# Nanobody mutations against an MPN domain-containing protein

The nanobody covers a stretch of strand and neighboring loops on an MPN domain-containing protein from Alphaproteobacteria. This surface mixes small and hydrophobic side chains with acidic residues and exposed backbone. All structures and binding changes here come from a computer model that judges predicted interfaces, and none is measured.

Target sequence: MIRLPRKGLRAIKAAGEGAYPFEACGLLVGRLGAGGVYDVTRVVPSGNVAIDATGRKDRFEIDPKLRFEIMRACEGTDDAIIGHYHSHPDHPAEPSRTDLAMAWDKEFVWVIVAVTKDGAGAVTAHIVAGDGFSAIPIELREAD

Starting nanobody: EVQLVESGGGLVQAGGSLRLSCVASGIISSDGERAWYRQPPGNERDWVATISRGRTNYADSVKGRFTVSRDNAKNTLYLQMNSLEPEDTATYYCWDAREQIWGQGTLVTVSS

Backbone model:
Amino acid sequence: MIRLPRKGLRAIKAAGEGAYPFEACGLLVGRLGAGGVYDVTRVVPSGNVAIDATGRKDRFEIDPKLRFEIMRACEGTDDAIIGHYHSHPDHPAEPSRTDLAMAWDKEFVWVIVAVTKDGAGAVTAHIVAGDGFSAIPIELREAD
Amino acid sequence: EVQLVESGGGLVQAGGSLRLSCVASGIISSDGERAWYRQPPGNERDWVATISRGRTNYADSVKGRFTVSRDNAKNTLYLQMNSLEPEDTATYYCWDAREQIWGQGTLVTVSS
């Protein structure tokens, strides 16, 4: 399961709404516990560099400069990059074939928000299990 | 309104078998991903088994002993538990991935 701050969920939805009709993306920072629980402490928005490179509405790419900066900031702490989020404009909050093809880190959690012109909808979380994605429960926690 | 209701829990002796059911009511996808979780007394909720379209997966601790299945016409998820051990004692929960909802749980107690 993934533990996500309520304000983090609001940030993910807002990012998805703001990027529509393009994909929003960002990093999930926190801890992967011994019981396989993803405990998210921070949600860090990223620019979607795939937009600049391709102009496509069905792609996302985390800014590699941001990823490196966050990775360095986590050194010497208990936190690490444990996953990412992205939005699906006009599509369900379900992993695509493209998402699966990009799933090279098998321990990352994938959070997906469905977004339409009317706003953000369903939010789901997934991990790689075998040769595909498996959904996991989202547990919301109050802000510190 | 969508609800999940577990049943079939109870007291069973070690080596015994038990079948749990989870009936979904309301408007819910019958072919979506569903799972069984369990919470041993005083512990966190642990994953047991998942069924999705064309696939099943199991925690290592239950492989070969437990079988997850479903009847889409009845919108019911099953967990067949064989060769039960005292360590299987827990409250068992049904979970639906699309709706992000839990059932109320059903208690299984395995005695020696």
């Amino acid at each position: 399961m993934i533990r996500l701050p309520r304000k983090g969920l609001r940030a993910i939805k807002a990012a998805g709404e703001g990027a529509y009709p393009f994909e929003a993306c960002g990093l999930l920072v926190g801890r992967l516990g011994a019981g396989g629980v993803y405990d998210v402490t921070r949600v860090v928005p990223s620019g979607n560099v795939a937009i600049d490179a391709t102009g496509r509405k069905d792609r996302f790419e985390i800014d590699p400069k941001l990823r490196f900066e966050i990775m360095r900031a986590c050194e010497g702490t208990d936190d690490a990059i444990i996953g990412h989020y992205h939005s699906h404009p006009d599509h369900p909050a379900e992993p695509s074939r493209t998402d699966l093809a990009m799933a090279w880190d098998k321990e990352f959690v994938w959070v997906i928000v469905a977004v339409t012109k009317d706003g953000a909808g369903a939010v789901t979380a997934h991990i790689v299990a075998g040769d595909g994605f498996s959904a996991i429960p989202i547990e919301l926690r109050e802000a510190d | 309104e969508v609800q999940l209701v577990e049943s079939g829990g109870g007291l069973v002796q070690a080596g015994g078998s038990l079948r749990l059911s989870c009936v979904a009511s309301g408007i819910i996808s019958s072919d979506g991903e569903r799972a069984w979780y369990r919470q041993p007394p005083g512990n966190e909720r642990d994953w047991v088994a998942t069924i999705s379209r064309g696939r099943t997966n199991y925690a290592d601790s239950v492989k070969g002993r437990f079988t997850v299945s479903r009847d889409n016409a009845k919108n019911t998820l099953y967990l067949q538990m064989n060769s039960l051990e005292p360590e299987d004692t827990a409250t068992y929960y049904c979970w639906d991935a699309r709706e992000q909802i839990w059932g109320q749980g059903t208690l299984v107690t395995v005695s020696s």

Residues are numbered sequentially along each chain, not by an antibody scheme. Each trial mutates the template, meaning the best design so far, and is compared with it.

Trial 1. R98N and Q100L, both in CDR3, are predicted to be strongly deleterious. In the template, Arg98 forms a salt bridge with the target's Glu94, while Gln100 hydrogen-bonds to the backbone of the target's Ile136 and Ile138. Asparagine lacks the charge and leucine cannot make those bonds. The variant has no reliable docked position, and either mutation could be responsible.

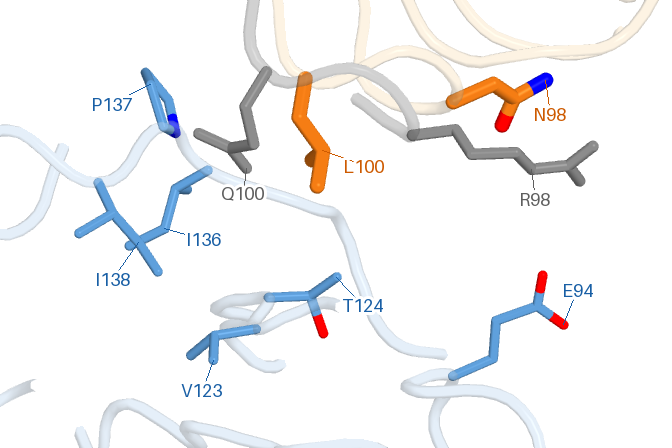
Q100L and R98N near the target's Glu94 and Ile136 to Ile138, with old side chains gray, new ones orange and target residues blue. The close-ups each come from a single predicted structure, whose polar contacts are dashed; only those that persist from model to model count as bonds in the text.

Trial 2. G32S in CDR1 with R98S is predicted to be neutral, so the template stays. Neither residue at 32 touches the target consistently. Ser98 gives up the salt bridge and Gln100 loses its backbone bonds, while framework Arg45 and Trp102 gain contact with the target's Met1. The salt bridge appears dispensable, though the new contacts may compensate.

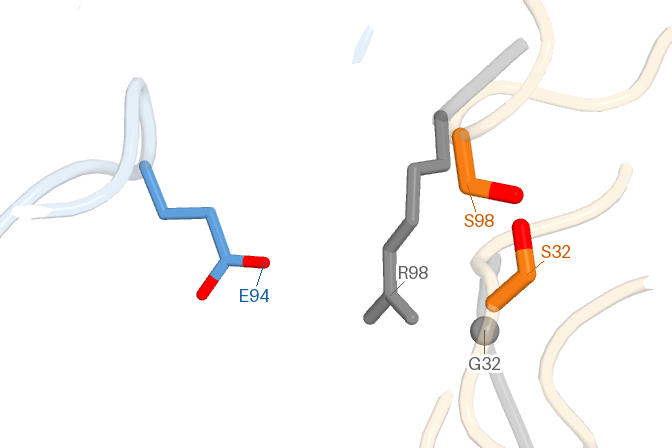
R98S and G32S with the target's Glu94.

Trial 3. With W95F and Q100A in CDR3, the nanobody is predicted to bind far more weakly. Trp95 lies against the target's Ala135, Ile136 and Pro137, a nonpolar patch suited to a broad ring. Phenylalanine offers less surface, and alanine removes Gln100's reach and amide. Both losses may matter, but the model cannot place this variant reliably.

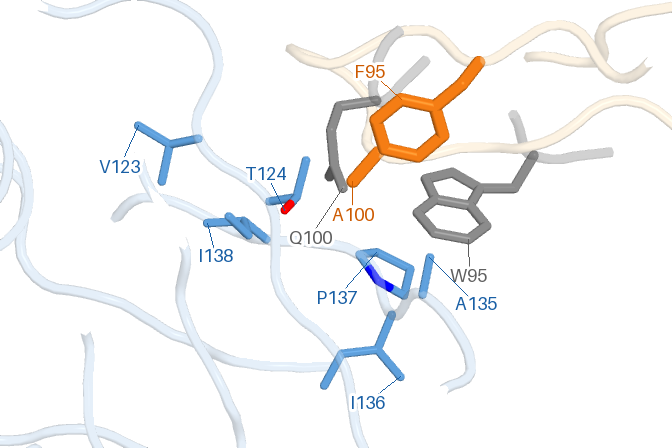
Q100A and W95F beside the target's Ala135 to Ile138.

Trial 4. N57L in CDR2 and R98W are together predicted to be deleterious. Asn57 only grazes the target's Ser134, and Arg98 pairs with Glu94. Both polar side chains become hydrophobic, which may suit these polar neighbors poorly, although the resulting pose is too uncertain to tell.

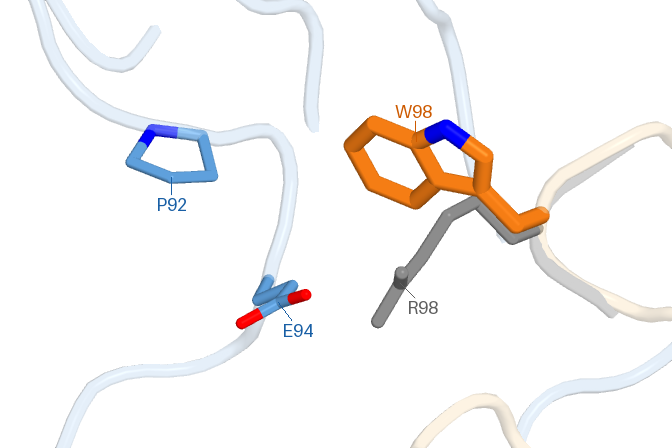
R98W near the target's Pro92 and Glu94.

Trial 5. E33S in CDR1 with R98D is predicted to bind more tightly and becomes the template. Glu33 lay against the target's Ser134 and Ala135, bonding to the latter's backbone. Ser33 instead hydrogen-bonds to Glu94 through both side chain and backbone. Asp98 contacts the target's Ala122 but brings a like charge near Glu94, and Gln100 loses its bond to Ile136. A small hydroxyl plausibly makes a good partner for Glu94, though the gain belongs to the pair.

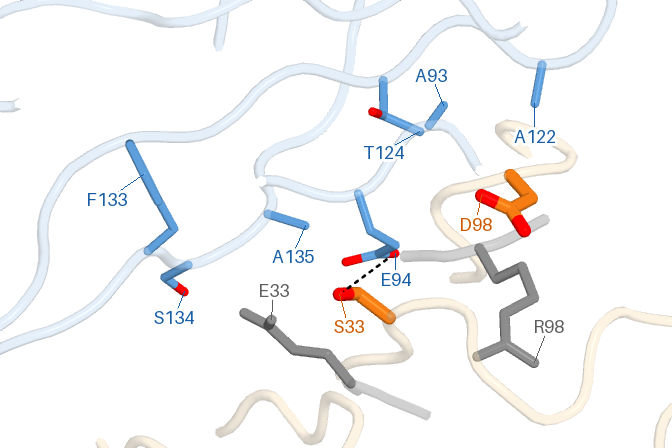
E33S and R98D among the target's Glu94, Ala122, Ser134 and Ala135.

Trial 6. S33Y with A97G in CDR3 is predicted to be highly deleterious, and no dependable pose emerges. Tyrosine carries its hydroxyl much farther out than Ser33, probably too far to keep the bond to Glu94. Glycine removes Ala97's light contact with the target's Val123, Thr124 and Ala135 and may loosen the loop.

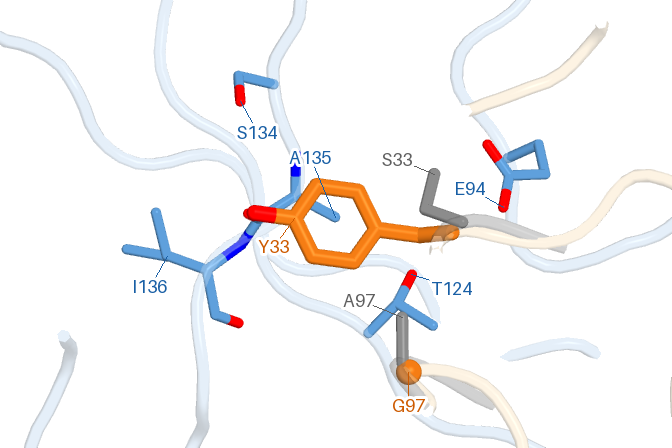
S33Y and A97G laid onto the template's pose, near the target's Glu94, Thr124 and Ala135.

Trial 7. Much weaker binding is predicted for G32V and S33A. Gly32 only brushes the target's Glu94, and valine adds a branched side chain there. Alanine is close to serine in size but lacks the hydroxyl that bonds to Glu94. The docking becomes uncertain, so lost bonding and a constrained CDR1 are both possible causes.

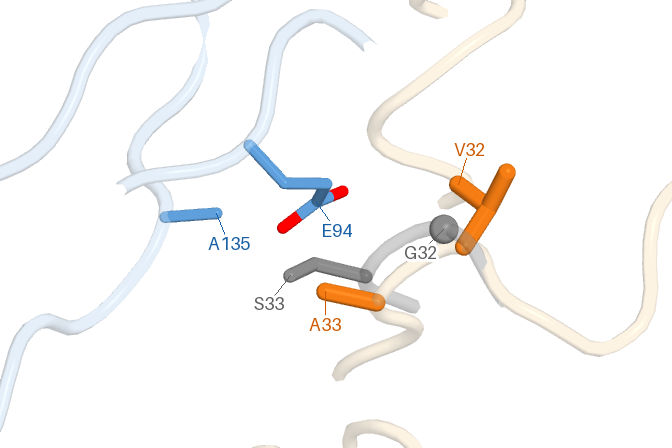
S33A and G32V with the target's Glu94 and Ala135.

Trial 8. S33Y returns alongside D98Y, and the pair is predicted to be strongly deleterious. Replacing Asp98 removes the like charge near the target's Glu94, but large rings now stand in for both Ser33, which bonds to that residue, and Asp98, which touches Ala122. Crowding may explain why the model finds no settled placement.

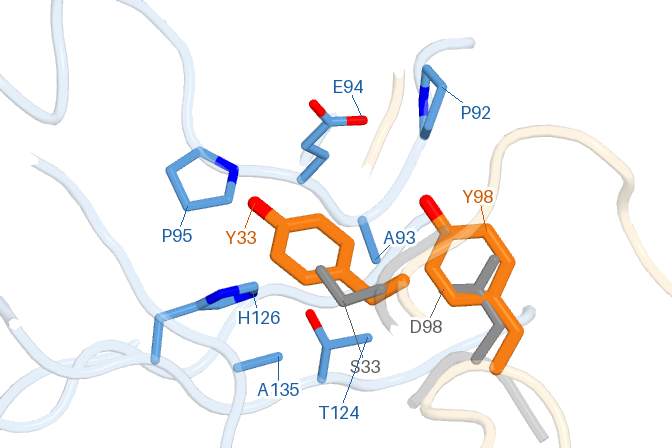
D98Y and S33Y near the target's Pro92 to Pro95, Thr124 and His126.

Trial 9. D31T in CDR1 and R53P in CDR2 are predicted to be beneficial, and both enter the template. Thr31 grazes the target's Glu94 as Asp31 did, but without a negative charge. Arg53 had no lasting contact, whereas Pro53 rests against Glu94. Elsewhere, the nanobody's Thr50 and Asn57 engage the target's Ser134, and framework Lys63 forms a salt bridge with Asp131. Reduced repulsion and a stiffer CDR2 could each contribute.

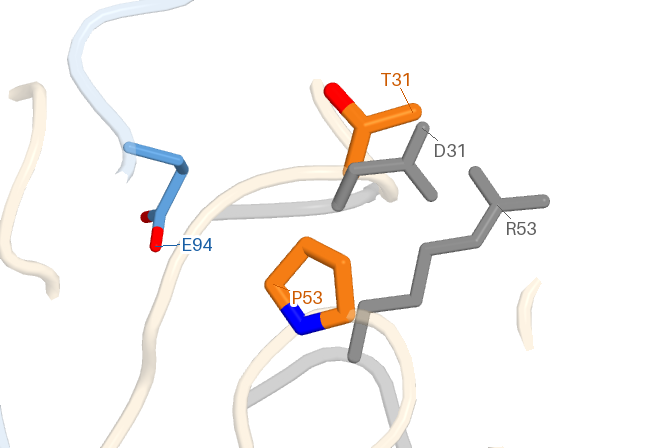
R53P and D31T beside the target's Glu94.

Trial 10. The variant with S33G and D98S is predicted to bind much more weakly and cannot be docked with confidence. Glycine removes the hydroxyl that meets the target's Glu94, and serine replaces the aspartate touching Ala122. Ser98 was tolerated in trial 2, which casts suspicion on Gly33, but that was a different template.

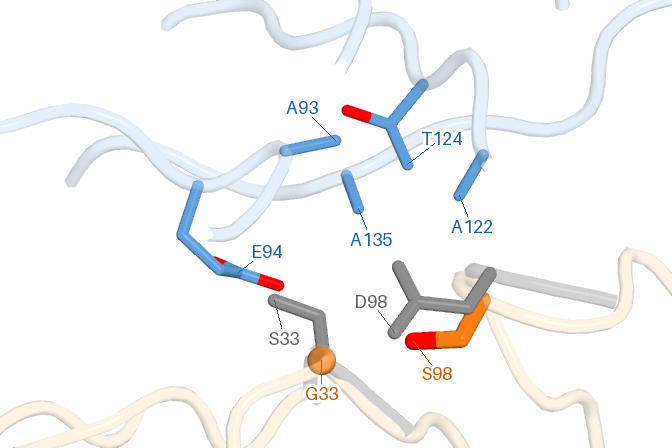
D98S and S33G laid onto the template's pose, near the target's Glu94 and Ala122.

Trial 11. S33E with D98S is predicted to be very deleterious. Glu33 returns to the target's Ser134 and Ala135 instead of bonding to Glu94, and Ser98 makes no lasting contact. The nanobody shifts, losing the contacts of Thr50 and Asn57 with Ser134 and of Pro53 with Glu94. In exchange, its Glu44, Arg45 and Arg55 reach the target's Arg3, Met1 and Ser134, respectively. Glutamate at 33 seems to favor a different, poorer seating.

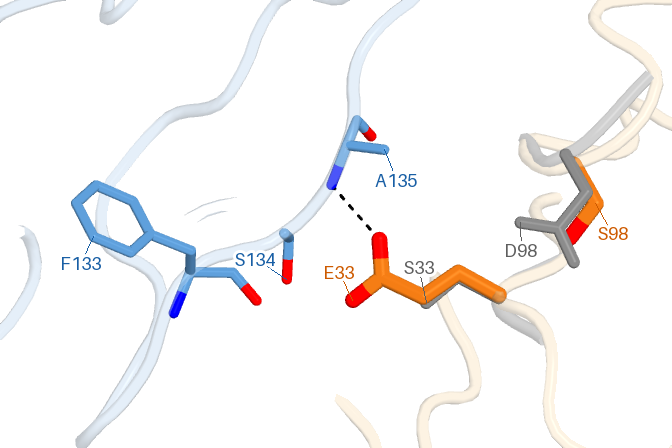
S33E and D98S, with the template laid onto the new pose, near the target's Phe133 to Ala135.

Trial 12. T50S in CDR2 with Q100V is predicted to bind far more weakly, leaving the pose undetermined. Serine lacks the methyl group of Thr50, which lies against the target's Ser134. Valine cannot reproduce Gln100's side-chain bonding to the Ile138 backbone. Like leucine and alanine, it offers only hydrocarbon where a long polar side chain may be needed.

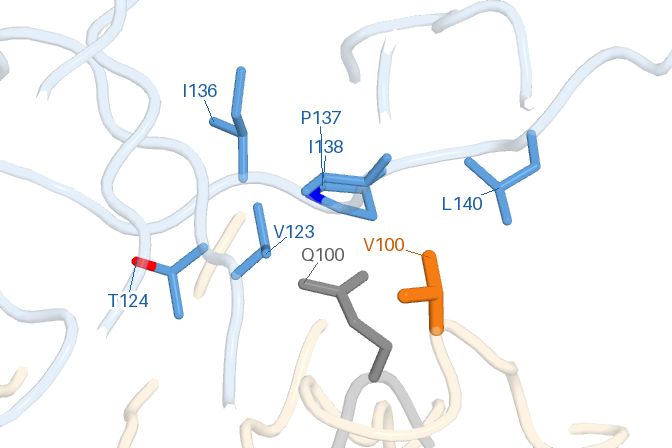
Q100V beside the target's Ile136 to Ile138 and Leu140.

Trial 13. A large loss of binding is predicted for S33W with S52I in CDR2. Ser33 bonds to the target's Glu94 and Ser52 just reaches it. Bulky hydrophobic replacements would probably crowd this carboxylate and leave it poorly paired, though the model gives no trustworthy pose to confirm that.

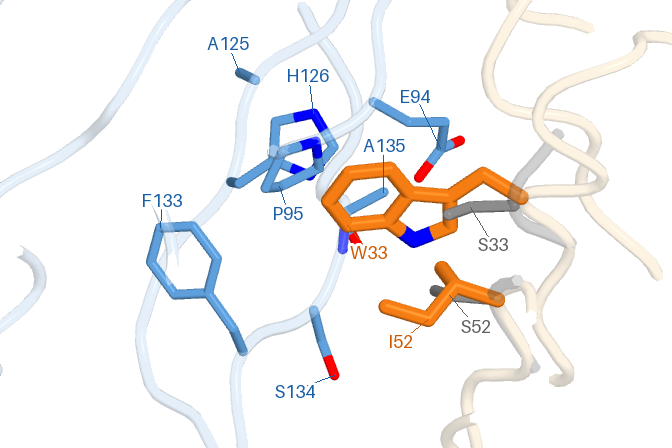
S33W and S52I laid onto the template's pose, near the target's Glu94, Pro95 and Phe133 to Ala135.

Trial 14. R55A and N57D in CDR2 are predicted to be strongly deleterious, with no reliable docking. Arg55 hydrogen-bonds to the backbone of the target's Phe133. Asn57 now bonds to Ser134 and to the backbone of Ala129, Asp131 and Gly132. Alanine drops Arg55's donor groups, while aspartate keeps asparagine's shape but loses its donor and puts negative charge near Asp131.

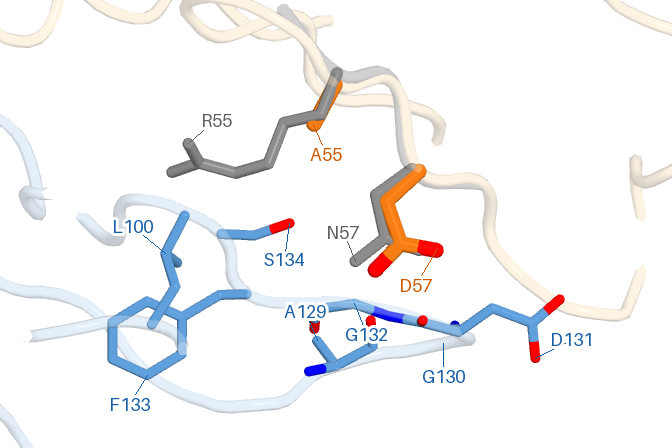
N57D and R55A laid onto the template's pose, along the target's Ala129 to Ser134.

Trial 15. With Y58D in CDR2 and W95D, predicted binding is far weaker and the placement is unresolved. Tyr58 only skims the target's Gly130, but Trp95 covers Ala135 to Pro137. A short, charged side chain on that nonpolar patch is the likelier problem, although the mutations are not tested separately.

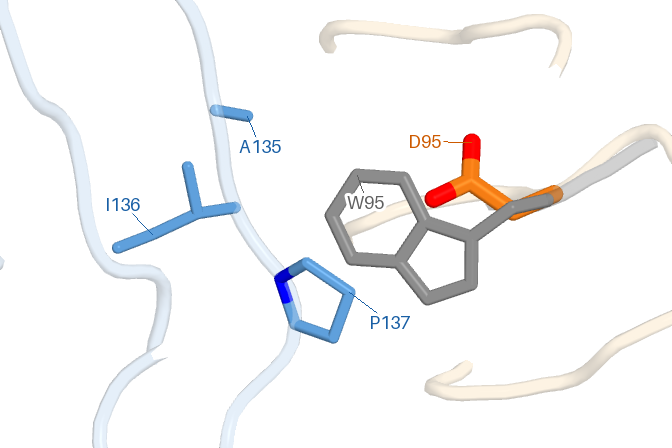
W95D laid onto the template's pose, against the target's Ala135 to Pro137.

Trial 16. S33N with N57T is predicted to be highly deleterious. Both positions stay polar, yet no convincing pose remains. Asparagine is longer than the serine that meets the target's Glu94, and threonine lacks the amide that fits the loop around Gly132. Polarity alone seems insufficient for at least one of these positions.

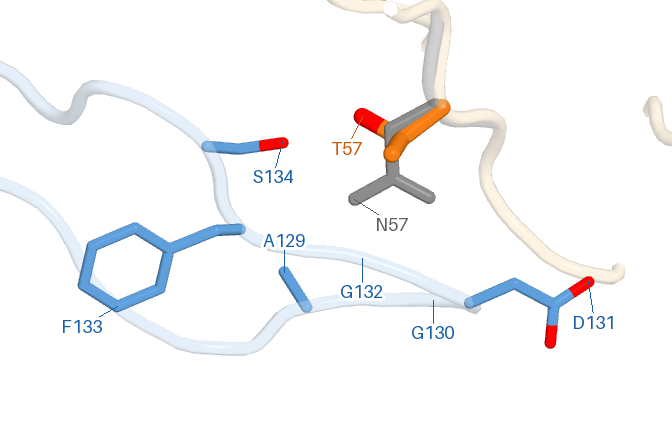
N57T laid onto the template's pose, along the target's Ala129 to Ser134.

Trial 17. R55S and N57I are predicted to weaken binding greatly. Serine is probably too short to reach the target's Phe133 backbone as Arg55 does, and isoleucine has no polar group for the loop around Gly132. The docking is again uncertain, consistent with CDR2 helping to position the nanobody.

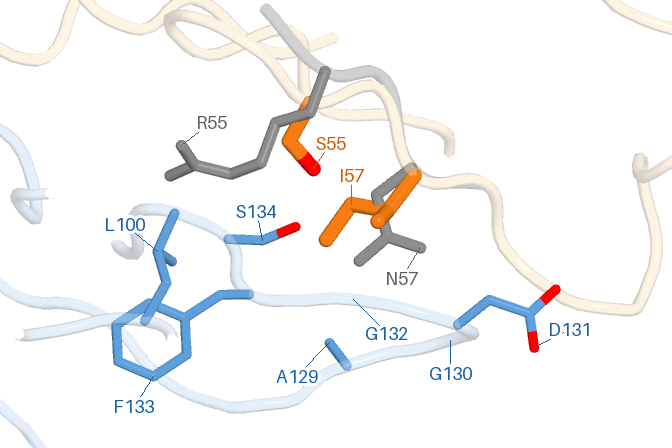
N57I and R55S laid onto the template's pose, near the target's Leu100 and Ala129 to Ser134.

Trial 18. G32S with E99L in CDR3 is predicted to bind more tightly, and both mutations are kept. Gly32 brushed the target's Glu94, but Ser32 has no consistent contact, nor does either residue at 99. Thr31 gains contact with the target's Pro92, Asp98 no longer sits close to Glu94, and Ser33 loses its backbone bond while keeping the other. The mutated residues' own contacts do not explain the gain, which may come from a change in loop shape.

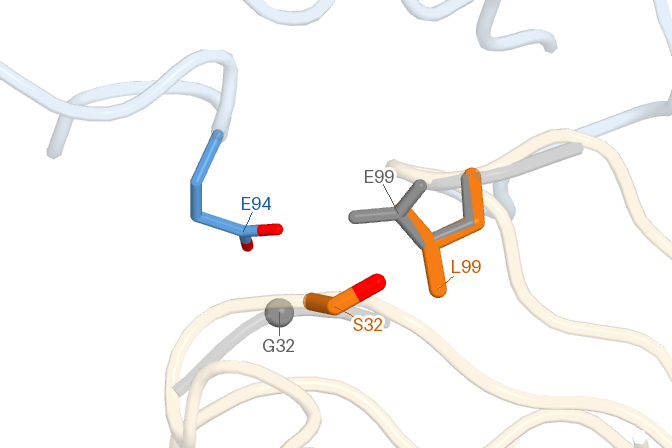
G32S and E99L with the target's Glu94.

The best design comes from trial 18. It carries D31T, G32S, E33S, R53P, R98D and E99L, has a confidently modelled interface, and is predicted to bind far more tightly than the starting nanobody.

Final nanobody: EVQLVESGGGLVQAGGSLRLSCVASGIISSTSSRAWYRQPPGNERDWVATISPGRTNYADSVKGRFTVSRDNAKNTLYLQMNSLEPEDTATYYCWDADLQIWGQGTLVTVSS

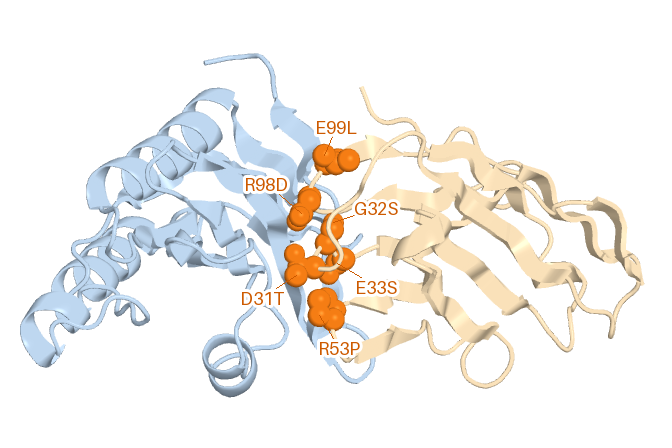
The final complex, with the target pale blue, the nanobody pale orange and side chains that differ from the start as orange spheres.

The predictions favor a binder that engages three parts of this target. Around Glu94, they favor a small hydroxyl from Ser33, compact contact from Pro53 and a salt bridge from Arg55, with Thr31 against the target's Pro92. Along Ala129 to Ser134, they favor Asn57's amide and Arg55's long donor side chain for the exposed backbone, supported by Thr50, Trp47 and the salt bridge from Lys63 to Asp131. Over Ala135 to Ile138, they favor broad aromatic cover from Trp95, Tyr37 and Trp102, with Gln100 bonding to the Ile138 backbone.

The changes to avoid are those predicted to disturb these contacts: replacing Ser33, exchanging Asn57 or Gln100 for hydrophobic residues, shortening Arg55, shrinking or charging Trp95, and placing a large ring at 98. Since every trial changes two residues, these preferences are inferences from pairs of mutations.